The starting design was a nanobody of 112 residues, modelled against a T9SS C-terminal target domain-containing protein from Ignavibacteria. It lay across several of the target's strands and a short loop beside them.

The target sequence: MNSIFQWFEGGLAVDDENSFAVNDYKLSQNYPNPFNPVTVISYQVPVKGFITLKVYDIIGREVQTLVNEEKAAGKYEIHFDASSLSSGVYFYKILSENYSDIKKMVFLK

The starting nanobody: EVQLVESGGGLVQAGGSLRLSCVASGITSEPTFLAWYRQPPGNERDWVATIVGDLTFYADSVKGRFTVSRDNAKNTLYLQMNSLEPEDTATYYCWDLLDDIWGQGTLVTVSS

Folding the sequences together gives this model.
């Protein structure tokens, strides 16, 4: 009955780009932090779905959209360039059907 | 579905104090970006204060008089308002950025 689910080509649950190792959603802390003017924001998606990743200021205004599309399961990195913004504290929020998270980042020109 | 319910508004004399509460129900995620906004009669909503994790931020007009805090065990956001002025008269709303949800508001009237 479960023979198809027990079958694996060349190994057990081989990750096609690292999707096997991705069991949970995660929004990682940006690096470097503080940053000037570029930082890397990393996230991971355990199942295919629509992902929104946006940057906000301290009053909750959206200042940039980094991701607004369907993503396959996997790990992702986005370069964020804040050269057009003022120095200060910003937040980046990930949103999907089953997950949301927010992190702080500090931009110092 | 997340819902936010503000309470604690009312009529107060200038120089007085009030504490507003915002109770979140149906919370499905943490951490949260929580904020207070206010809408004076006949005007647009103005930002008052934000709390994210341990960080707090305030509009210049309320610094030193208002304090935002959170009780995670009760899923409640507070706004302690001291030294109230007639210009603080407004409907006060809480807002959850993660869920993009506003409460219904609580009216604060500061009489001179």
């Amino acid at each position: 009955m479960n023979s198809i689910f027990q079958w694996f080509e060349g190994g057990l649950a081989v990750d096609d780009e690292n999707s096997f190792a991705v069991n949970d959603y995660k929004l990682s802390q940006n690096y470097p932090n503080p940053f000037n003017p570029v930082t890397v924001i990393s996230y991971q998606v355990p199942v295919k779905g629509f992902i929104t990743l946006k940057v906000y200021d301290i009053i909750g205004r959206e200042v940039q959209t980094l991701v607004n599309e369907e993503k396959a399961a996997g790990k992702y990195e986005i370069h964020f360039d804040a050269s057009s913004l003022s120095s200060g504290v910003y937040f980046y929020k990930i949103l999907s059907e089953n997950y949301s998270d927010i992190k702080k980042m500090v931009f110092l020109k | 579905e997340v819902q936010l319910v503000e309470s604690g508004g009312g009529l107060v004399q200038a120089g007085g104090s009030l504490r507003l509460s915002c109770v979140a129900s149906g919370i499905t995620s943490e951490p949260t970006f929580l904020a207070w906004y206010r809408q004076p009669p006949g005007n647009e909503r103005d930002w008052v204060a934000t709390i994210v994790g341990d960080l707090t931020f305030y509009a210049d007009s309320v610094k030193g008089r208002f304090t935002v805090s959170r009780d995670n065990a009760k899923n409640t956001l507070y706004l302690q308002m001291n030294s109230l002025e007639p210009e603080d008269t407004a409907t006060y709303y809480c807002w959850d950025l993660l869920d993009d949800i506003w409460g219904q508001g609580t009216l604060v009237t500061v009489s001179s």

Residues are numbered sequentially along each chain, not by an antibody scheme. All structures were computed, and the effect of each substitution was inferred from a prediction of the interface rather than measured.

The target's loop, running from D57 through I58 and I59 to G60, nestled among the binder's aromatic residues F33, W47, F57 and W95. Binder Y37 and T50 hydrogen-bonded to its backbone, at I59 and I58 respectively. On the strands, CDR2 covered target V89, F91 and K104, while CDR1 reached target F91, S100 and I102. In CDR3, binder L97 rested on target Y56, and binder L98 lay against target K93, S100, D101 and I102. Both leucines also made backbone hydrogen bonds to K93.

A script chose the substitutions. Each variant was built from the best design so far, called the reference, and compared with it.

The first variant combined E30Q and F33K in CDR1 with L98F in CDR3, and it ranked far lower than the start. Binder E30 had only grazed the target, but F33 had sat among target I58, G60, F91 and I102, and L98 had fitted against the strands. No reliable pose emerged for the variant. A charged lysine in a greasy site is a plausible cause, though the bulkier residue at 98 may have contributed.

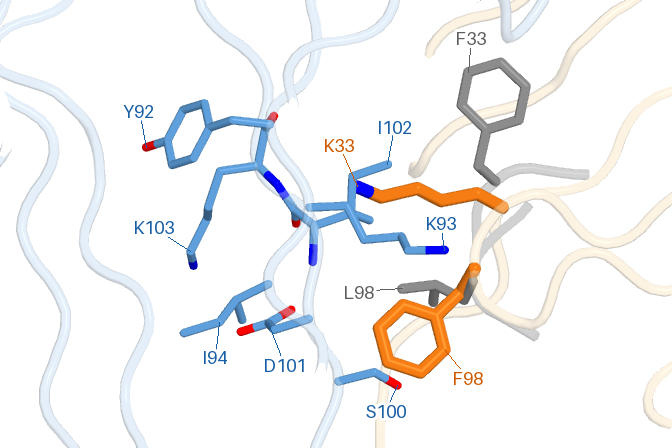
L98F and F33K, with the variant laid onto the earlier design's pose, showing old side chains in gray, new ones in orange and target residues, including K93, S100 and I102, in blue. Throughout, dashed lines are the polar contacts of just the one model drawn; only those that persist from model to model count as bonds in the text.

P31Y in CDR1, together with W95T and L97I in CDR3, ranked lower. The tyrosine kept proline's contact with target I102, but threonine lost the tryptophan's hold on target G60. Isoleucine at 97 gave up both the packing against target Y56 and the backbone bond to K93, merely brushing the loop. Binder L98 also traded its packing on target K93 and I102 for Y56 and G60, which suggests that CDR3 had slipped from its seat.

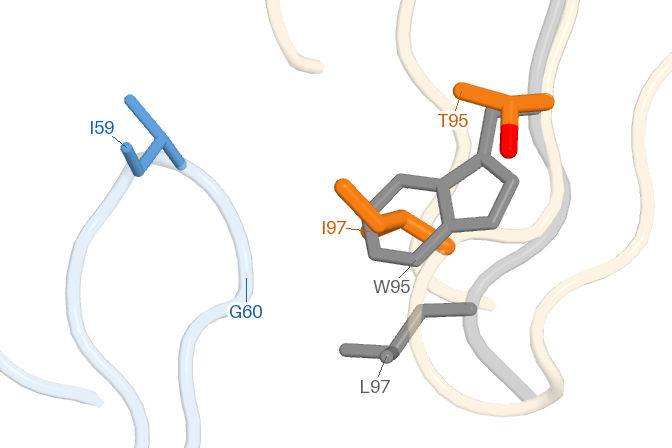
L97I and W95T beside target I59 and G60, with the old binder laid onto the new pose.

Pairing T32P in CDR1 with G53D in CDR2 gave a design that ranked higher. Neither original residue had touched the target consistently. The proline now lay against target I102, which also gained binder L97 as a partner and lost F33. The aspartate came just within reach of target K104, whose positive charge suits an acidic neighbour. Either substitution could account for the gain, and both were carried into the new reference.

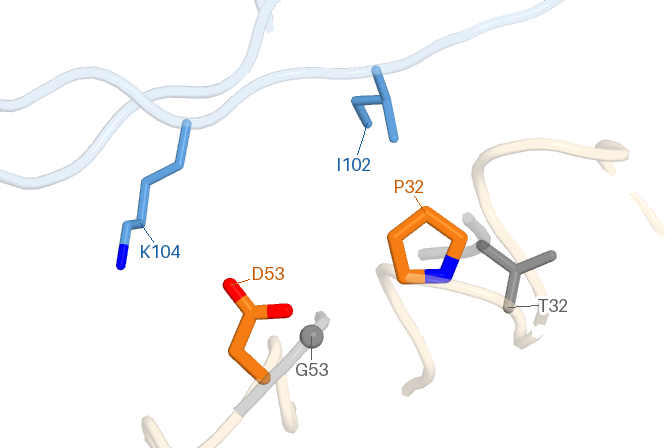
T32P and G53D with target I102 and K104.

On its own, F57I in CDR2 ranked lower. In the reference, the phenylalanine spanned target I58 and V89, whereas isoleucine reached only I58. Binder L98 also stopped packing against target K93. Both side chains are hydrophobic, so the likely difference was the ring's longer reach from loop to strand.

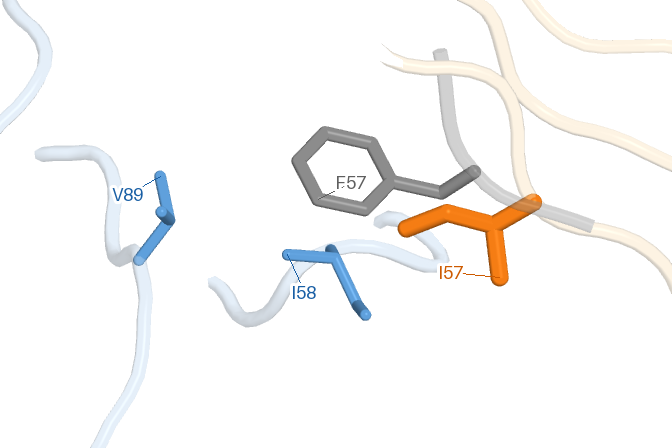
F57I next to target I58 and V89.

The variant with F33N in CDR1 and W95I in CDR3 ranked far lower. The two aromatic residues had met at target G60, with F33 also covering I58 and F91, and without them the binder could not be placed with confidence. A small amide and a branched aliphatic side chain probably offered too little surface to enclose the loop.

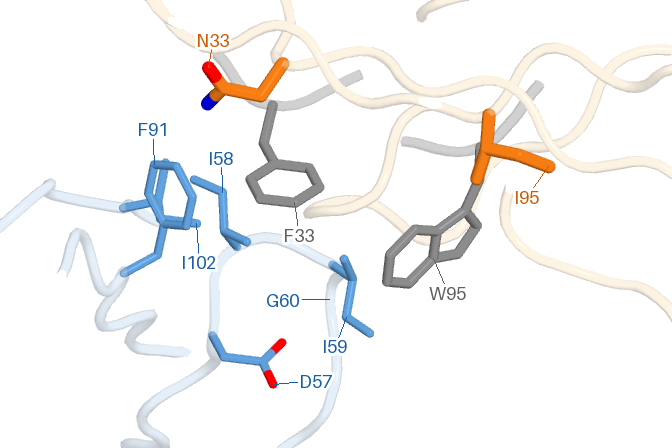
F33N and W95I around the target's D57 to G60 loop, F91 and I102.

Two CDR3 substitutions, W95N and L97Y, sent the ranking far lower. Binder W95 had covered target G60, while L97 had touched Y56 and I102 and bonded to K93 through its backbone. The new pose was too uncertain to read. Because glycine leaves the main chain exposed for a flat ring to lie on, losing the tryptophan may have mattered, but its effect cannot be separated from the tyrosine's.

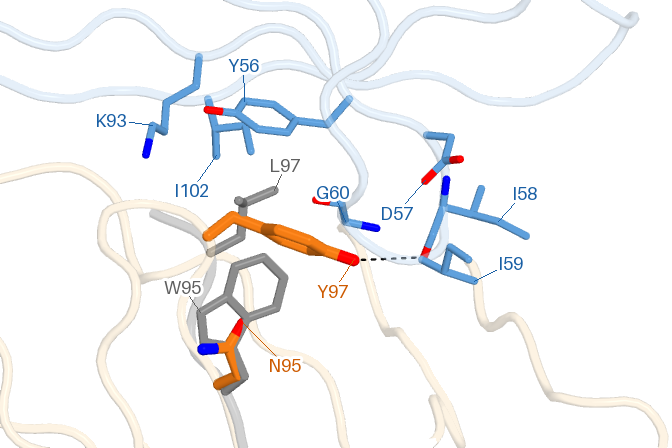
L97Y and W95N near target Y56, G60, K93 and I102.

L98Y, a single substitution in CDR3, ranked far lower. Leucine had packed against target K93, S100, D101 and I102. Tyrosine hydrogen-bonded to S100 and, through its backbone, to K93, but packed only against S100. Elsewhere, target I58 lost binder F33 and gained W47. The hydrogen bonds apparently did not make up for the close fit of a compact hydrophobic side chain.

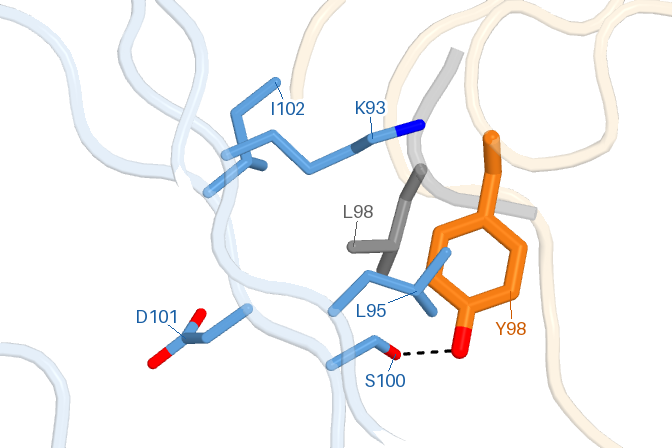
L98Y among target K93, L95, S100, D101 and I102.

With P32L and F33D in CDR1 and L97N in CDR3, the design ranked far lower. Binder P32 and L97 had shared target I102, and F33 had bridged the loop and F91. The prediction did not settle on a convincing arrangement. Aspartate and asparagine are costly to bury without polar partners, which may explain why they suited this largely nonpolar patch poorly.

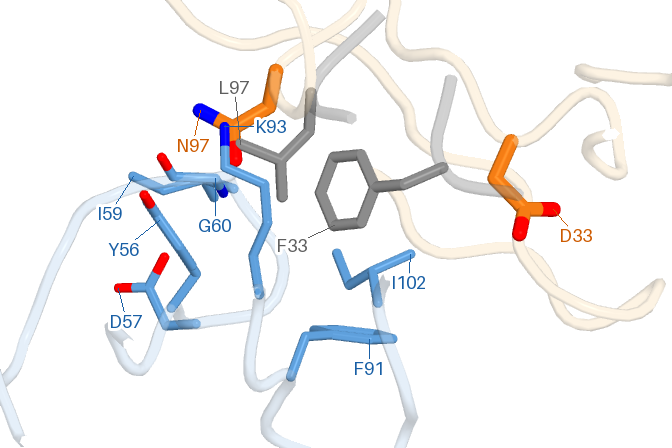
F33D and L97N near target Y56, G60, F91 and I102, with the variant laid onto the earlier design's pose.

V52S in CDR2 ranked far higher and became the reference. Valine had packed against target F91, and serine did the same, so the contacts do not explain the size of the gain. One possibility is that the branched valine was slightly too bulky, and that a smaller residue let the surrounding interface settle.

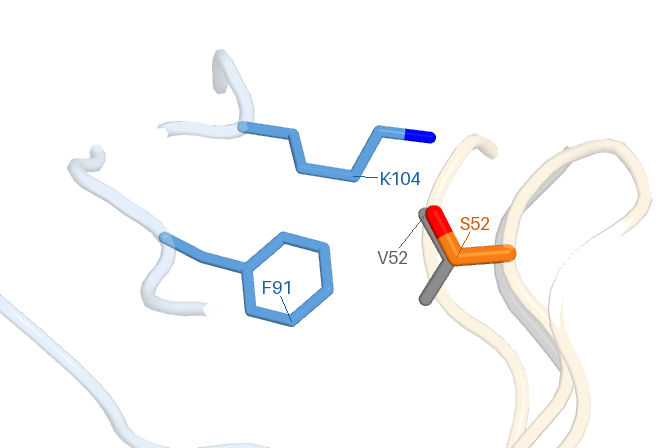
V52S with target F91 and K104.

Nearby in CDR2, T50L ranked far lower. Threonine had hydrogen-bonded to the backbone of target I58, and the leucine variant had no dependable pose. Leucine lacks the hydroxyl and takes up more room, so it probably left a backbone group without a partner and may also have crowded the loop.

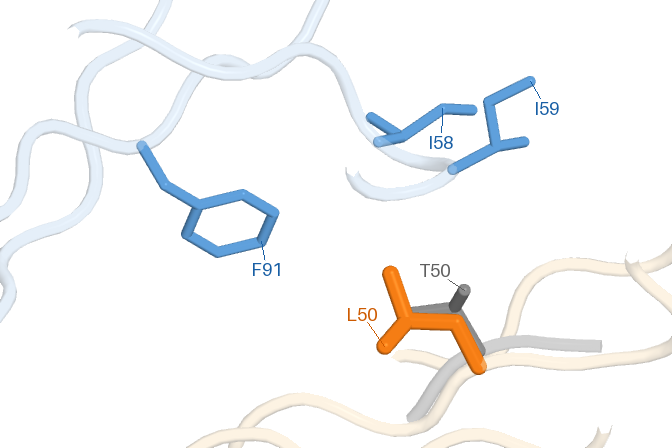
T50L beside target I58, I59 and F91.

Removing a CDR1 side chain with F33G left the design ranked far lower. In this reference, the ring touched target I58, I59, G60 and F91, whereas glycine made no lasting contact. Binder L97 picked up target F91, evidently without filling the gap. Made alone, this substitution showed how heavily the predicted interface depended on F33.

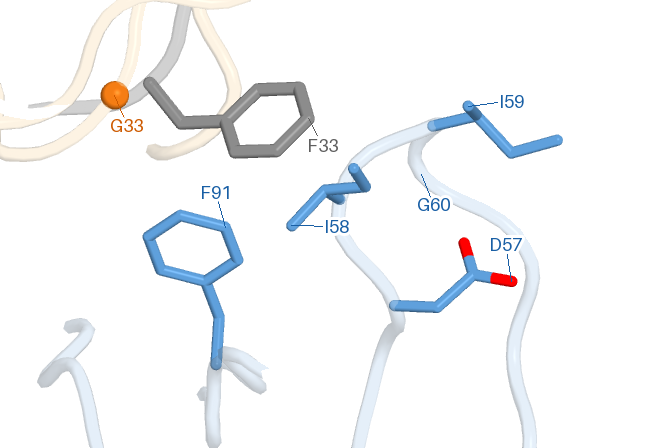
F33G facing the target's D57 to G60 loop and F91.

F33I in CDR1 came with L97Y and D100N in CDR3, and the combination ranked far lower. Isoleucine touched target F91 and I102 but no longer the loop. The tyrosine hydrogen-bonded to the backbone of target D57, I58 and G60 and packed against G60, F91 and I102, leaving Y56. Binder position 100 lost its faint touch on target K93, and binder P32 came off I102. The tyrosine's new contacts did not rescue the design, perhaps because they could not replace the ring at 33.

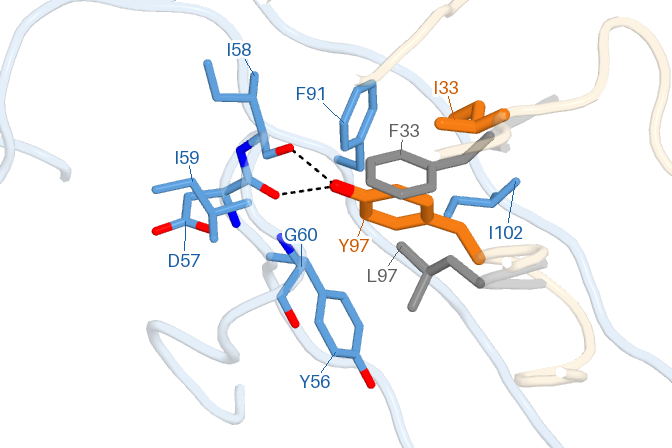
L97Y and F33I with target Y56 through G60, F91 and I102.

A far lower ranking followed T50V and F57M, both in CDR2. The original residues had held target I58 by a backbone hydrogen bond and by packing, and the variant could not be positioned reliably. Valine is close to threonine in shape but has no hydroxyl, which fits the idea that the bond at 50 mattered. The simultaneous loss of the ring at 57 keeps this from being a clean test.

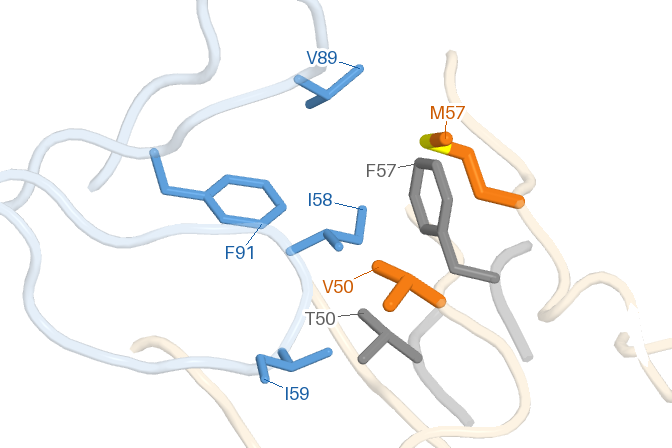
F57M and T50V near target I58, I59, V89 and F91.

P32L in CDR1 plus L97I in CDR3 ranked far lower. Leucine at 32 lost target I102. Isoleucine at 97 kept target Y56 and added G60, but lost I102 and the backbone bond to K93. The pose shifted as well: binder F33 moved from target I58 and G60 toward Y56 and I102, and binder D53 lost a salt bridge it had by then formed with target K104. Hydrophobicity alone seemed insufficient when the shapes changed.

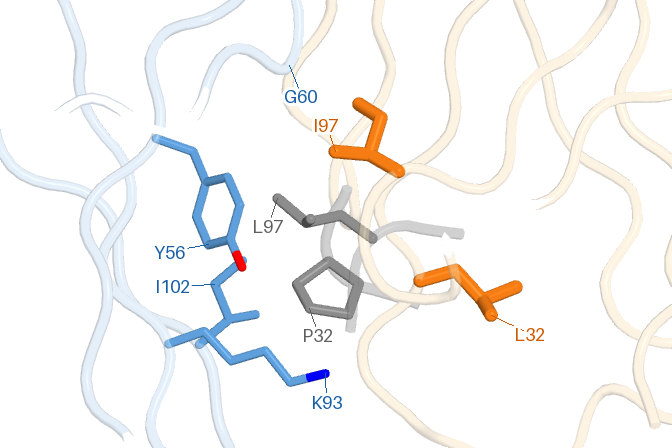
L97I and P32L with target Y56, G60, K93 and I102.

The single CDR1 substitution F33L ranked far lower. Leucine held on to target F91 but lost I58, I59 and G60. As with isoleucine earlier, an aliphatic side chain reached the strand and missed the loop, suggesting that it took a broad ring to span both.

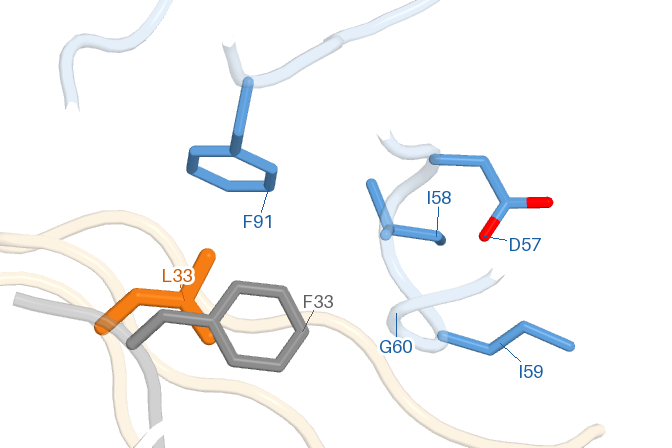
F33L alongside target D57 through G60 and F91.

S52G in CDR2 left the ranking about level, and the reference kept its serine. Glycine only skimmed target F91, while binder D53 gained packing against target K104. Since glycine did about as well as serine, the earlier gain probably came from removing valine's bulk more than from adding a hydroxyl.

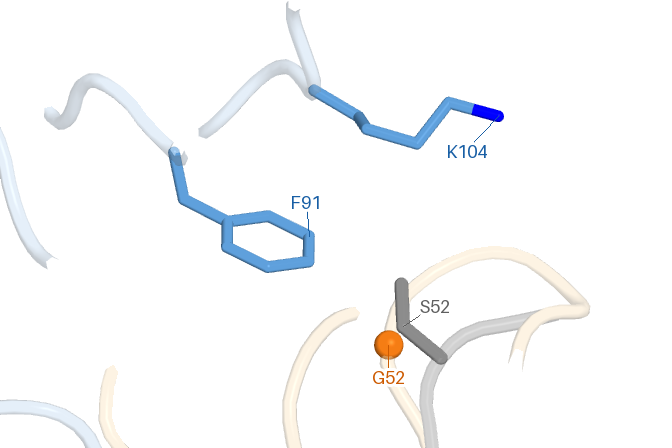
S52G with target F91 and K104.

The variant carrying S29E and P31L in CDR1 and D99F in CDR3 ranked higher, and all three substitutions entered the reference. Binder positions 29 and 31 had touched the target in the starting design, but by this stage neither did so consistently, before or after substitution. The new phenylalanine just brushed target S100, and binder L98 lost its packing against target K93. These contacts do not explain the gain or single out its source.

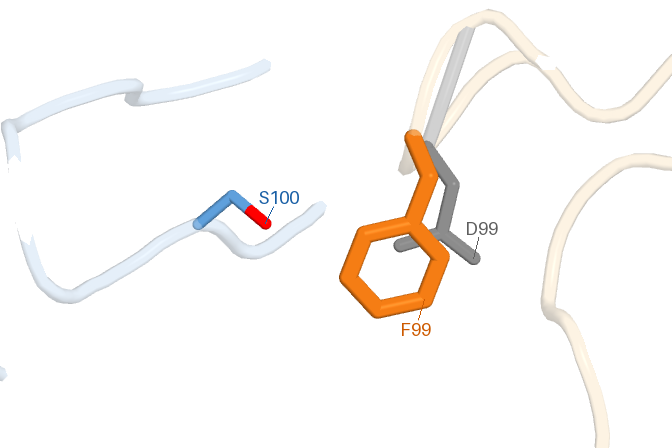
D99F near target S100.

Together, P32Y in CDR1, T50I in CDR2 and F99R in CDR3 ranked far lower. They replaced the proline on target I102, the threonine bonded to target I58 and the phenylalanine near target S100, and no trustworthy pose resulted. The other variants lacking the hydroxyl at 50 had behaved the same way, which makes T50I a likely contributor without clearing its companions.

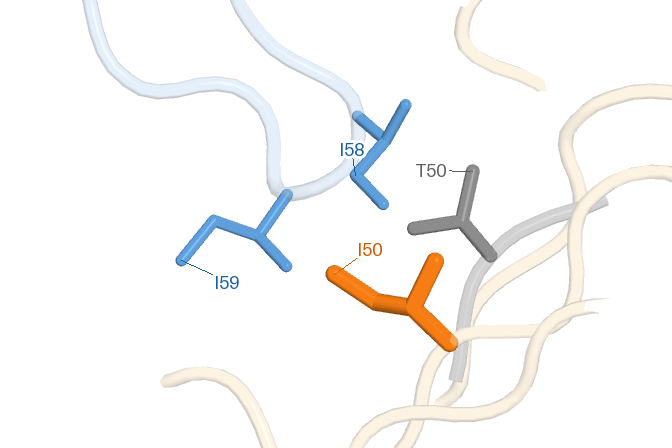
T50I beside target I58 and I59.

The best design overall carried S29E, P31L, T32P, V52S, G53D and D99F. It ranked far higher than the start, and its interface was predicted with confidence.

Its sequence: EVQLVESGGGLVQAGGSLRLSCVASGITEELPFLAWYRQPPGNERDWVATISDDLTFYADSVKGRFTVSRDNAKNTLYLQMNSLEPEDTATYYCWDLLFDIWGQGTLVTVSS

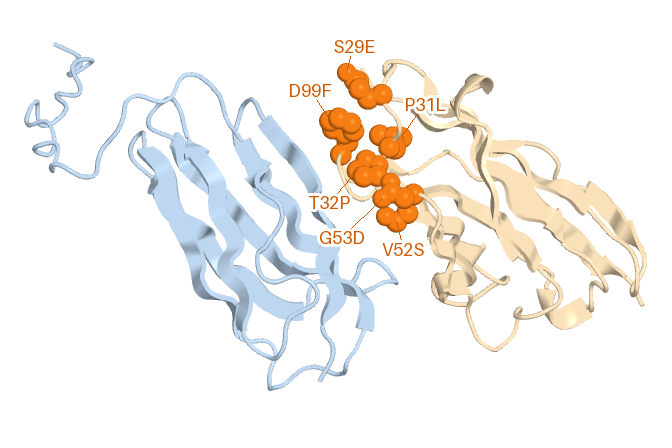
The whole final complex, with the target in pale blue, the binder in pale orange and the side chains that differ from the start as orange spheres.

Against this target, the predictions favor a binder that surrounds the I58 to G60 loop with aromatic side chains and hydrogen-bonds to its backbone. The clearest preferences are phenylalanine at binder position 33, bridging the loop and target F91, and threonine at 50, bonding to target I58. Phenylalanine at 57 extends the cover to target V89. Binder W95 lies on target G60, though it was only ever replaced alongside other residues, and framework Y37 and W47 hold target I59 but were never varied.

Over the strands, the predictions favor a compact fit: serine or glycine at binder position 52 beside target F91, leucine at 98 across target S100 to I102, and probably leucine at 97 between target Y56 and I102. Proline at 32, on target I102, and aspartate at 53, opposite target K104, are favored as a pair. They disfavor shrinking the ring at 33 or making that site polar, putting a purely hydrophobic residue at 50, and trading the CDR3 leucines for bulky aromatics, even ones that bring new hydrogen bonds.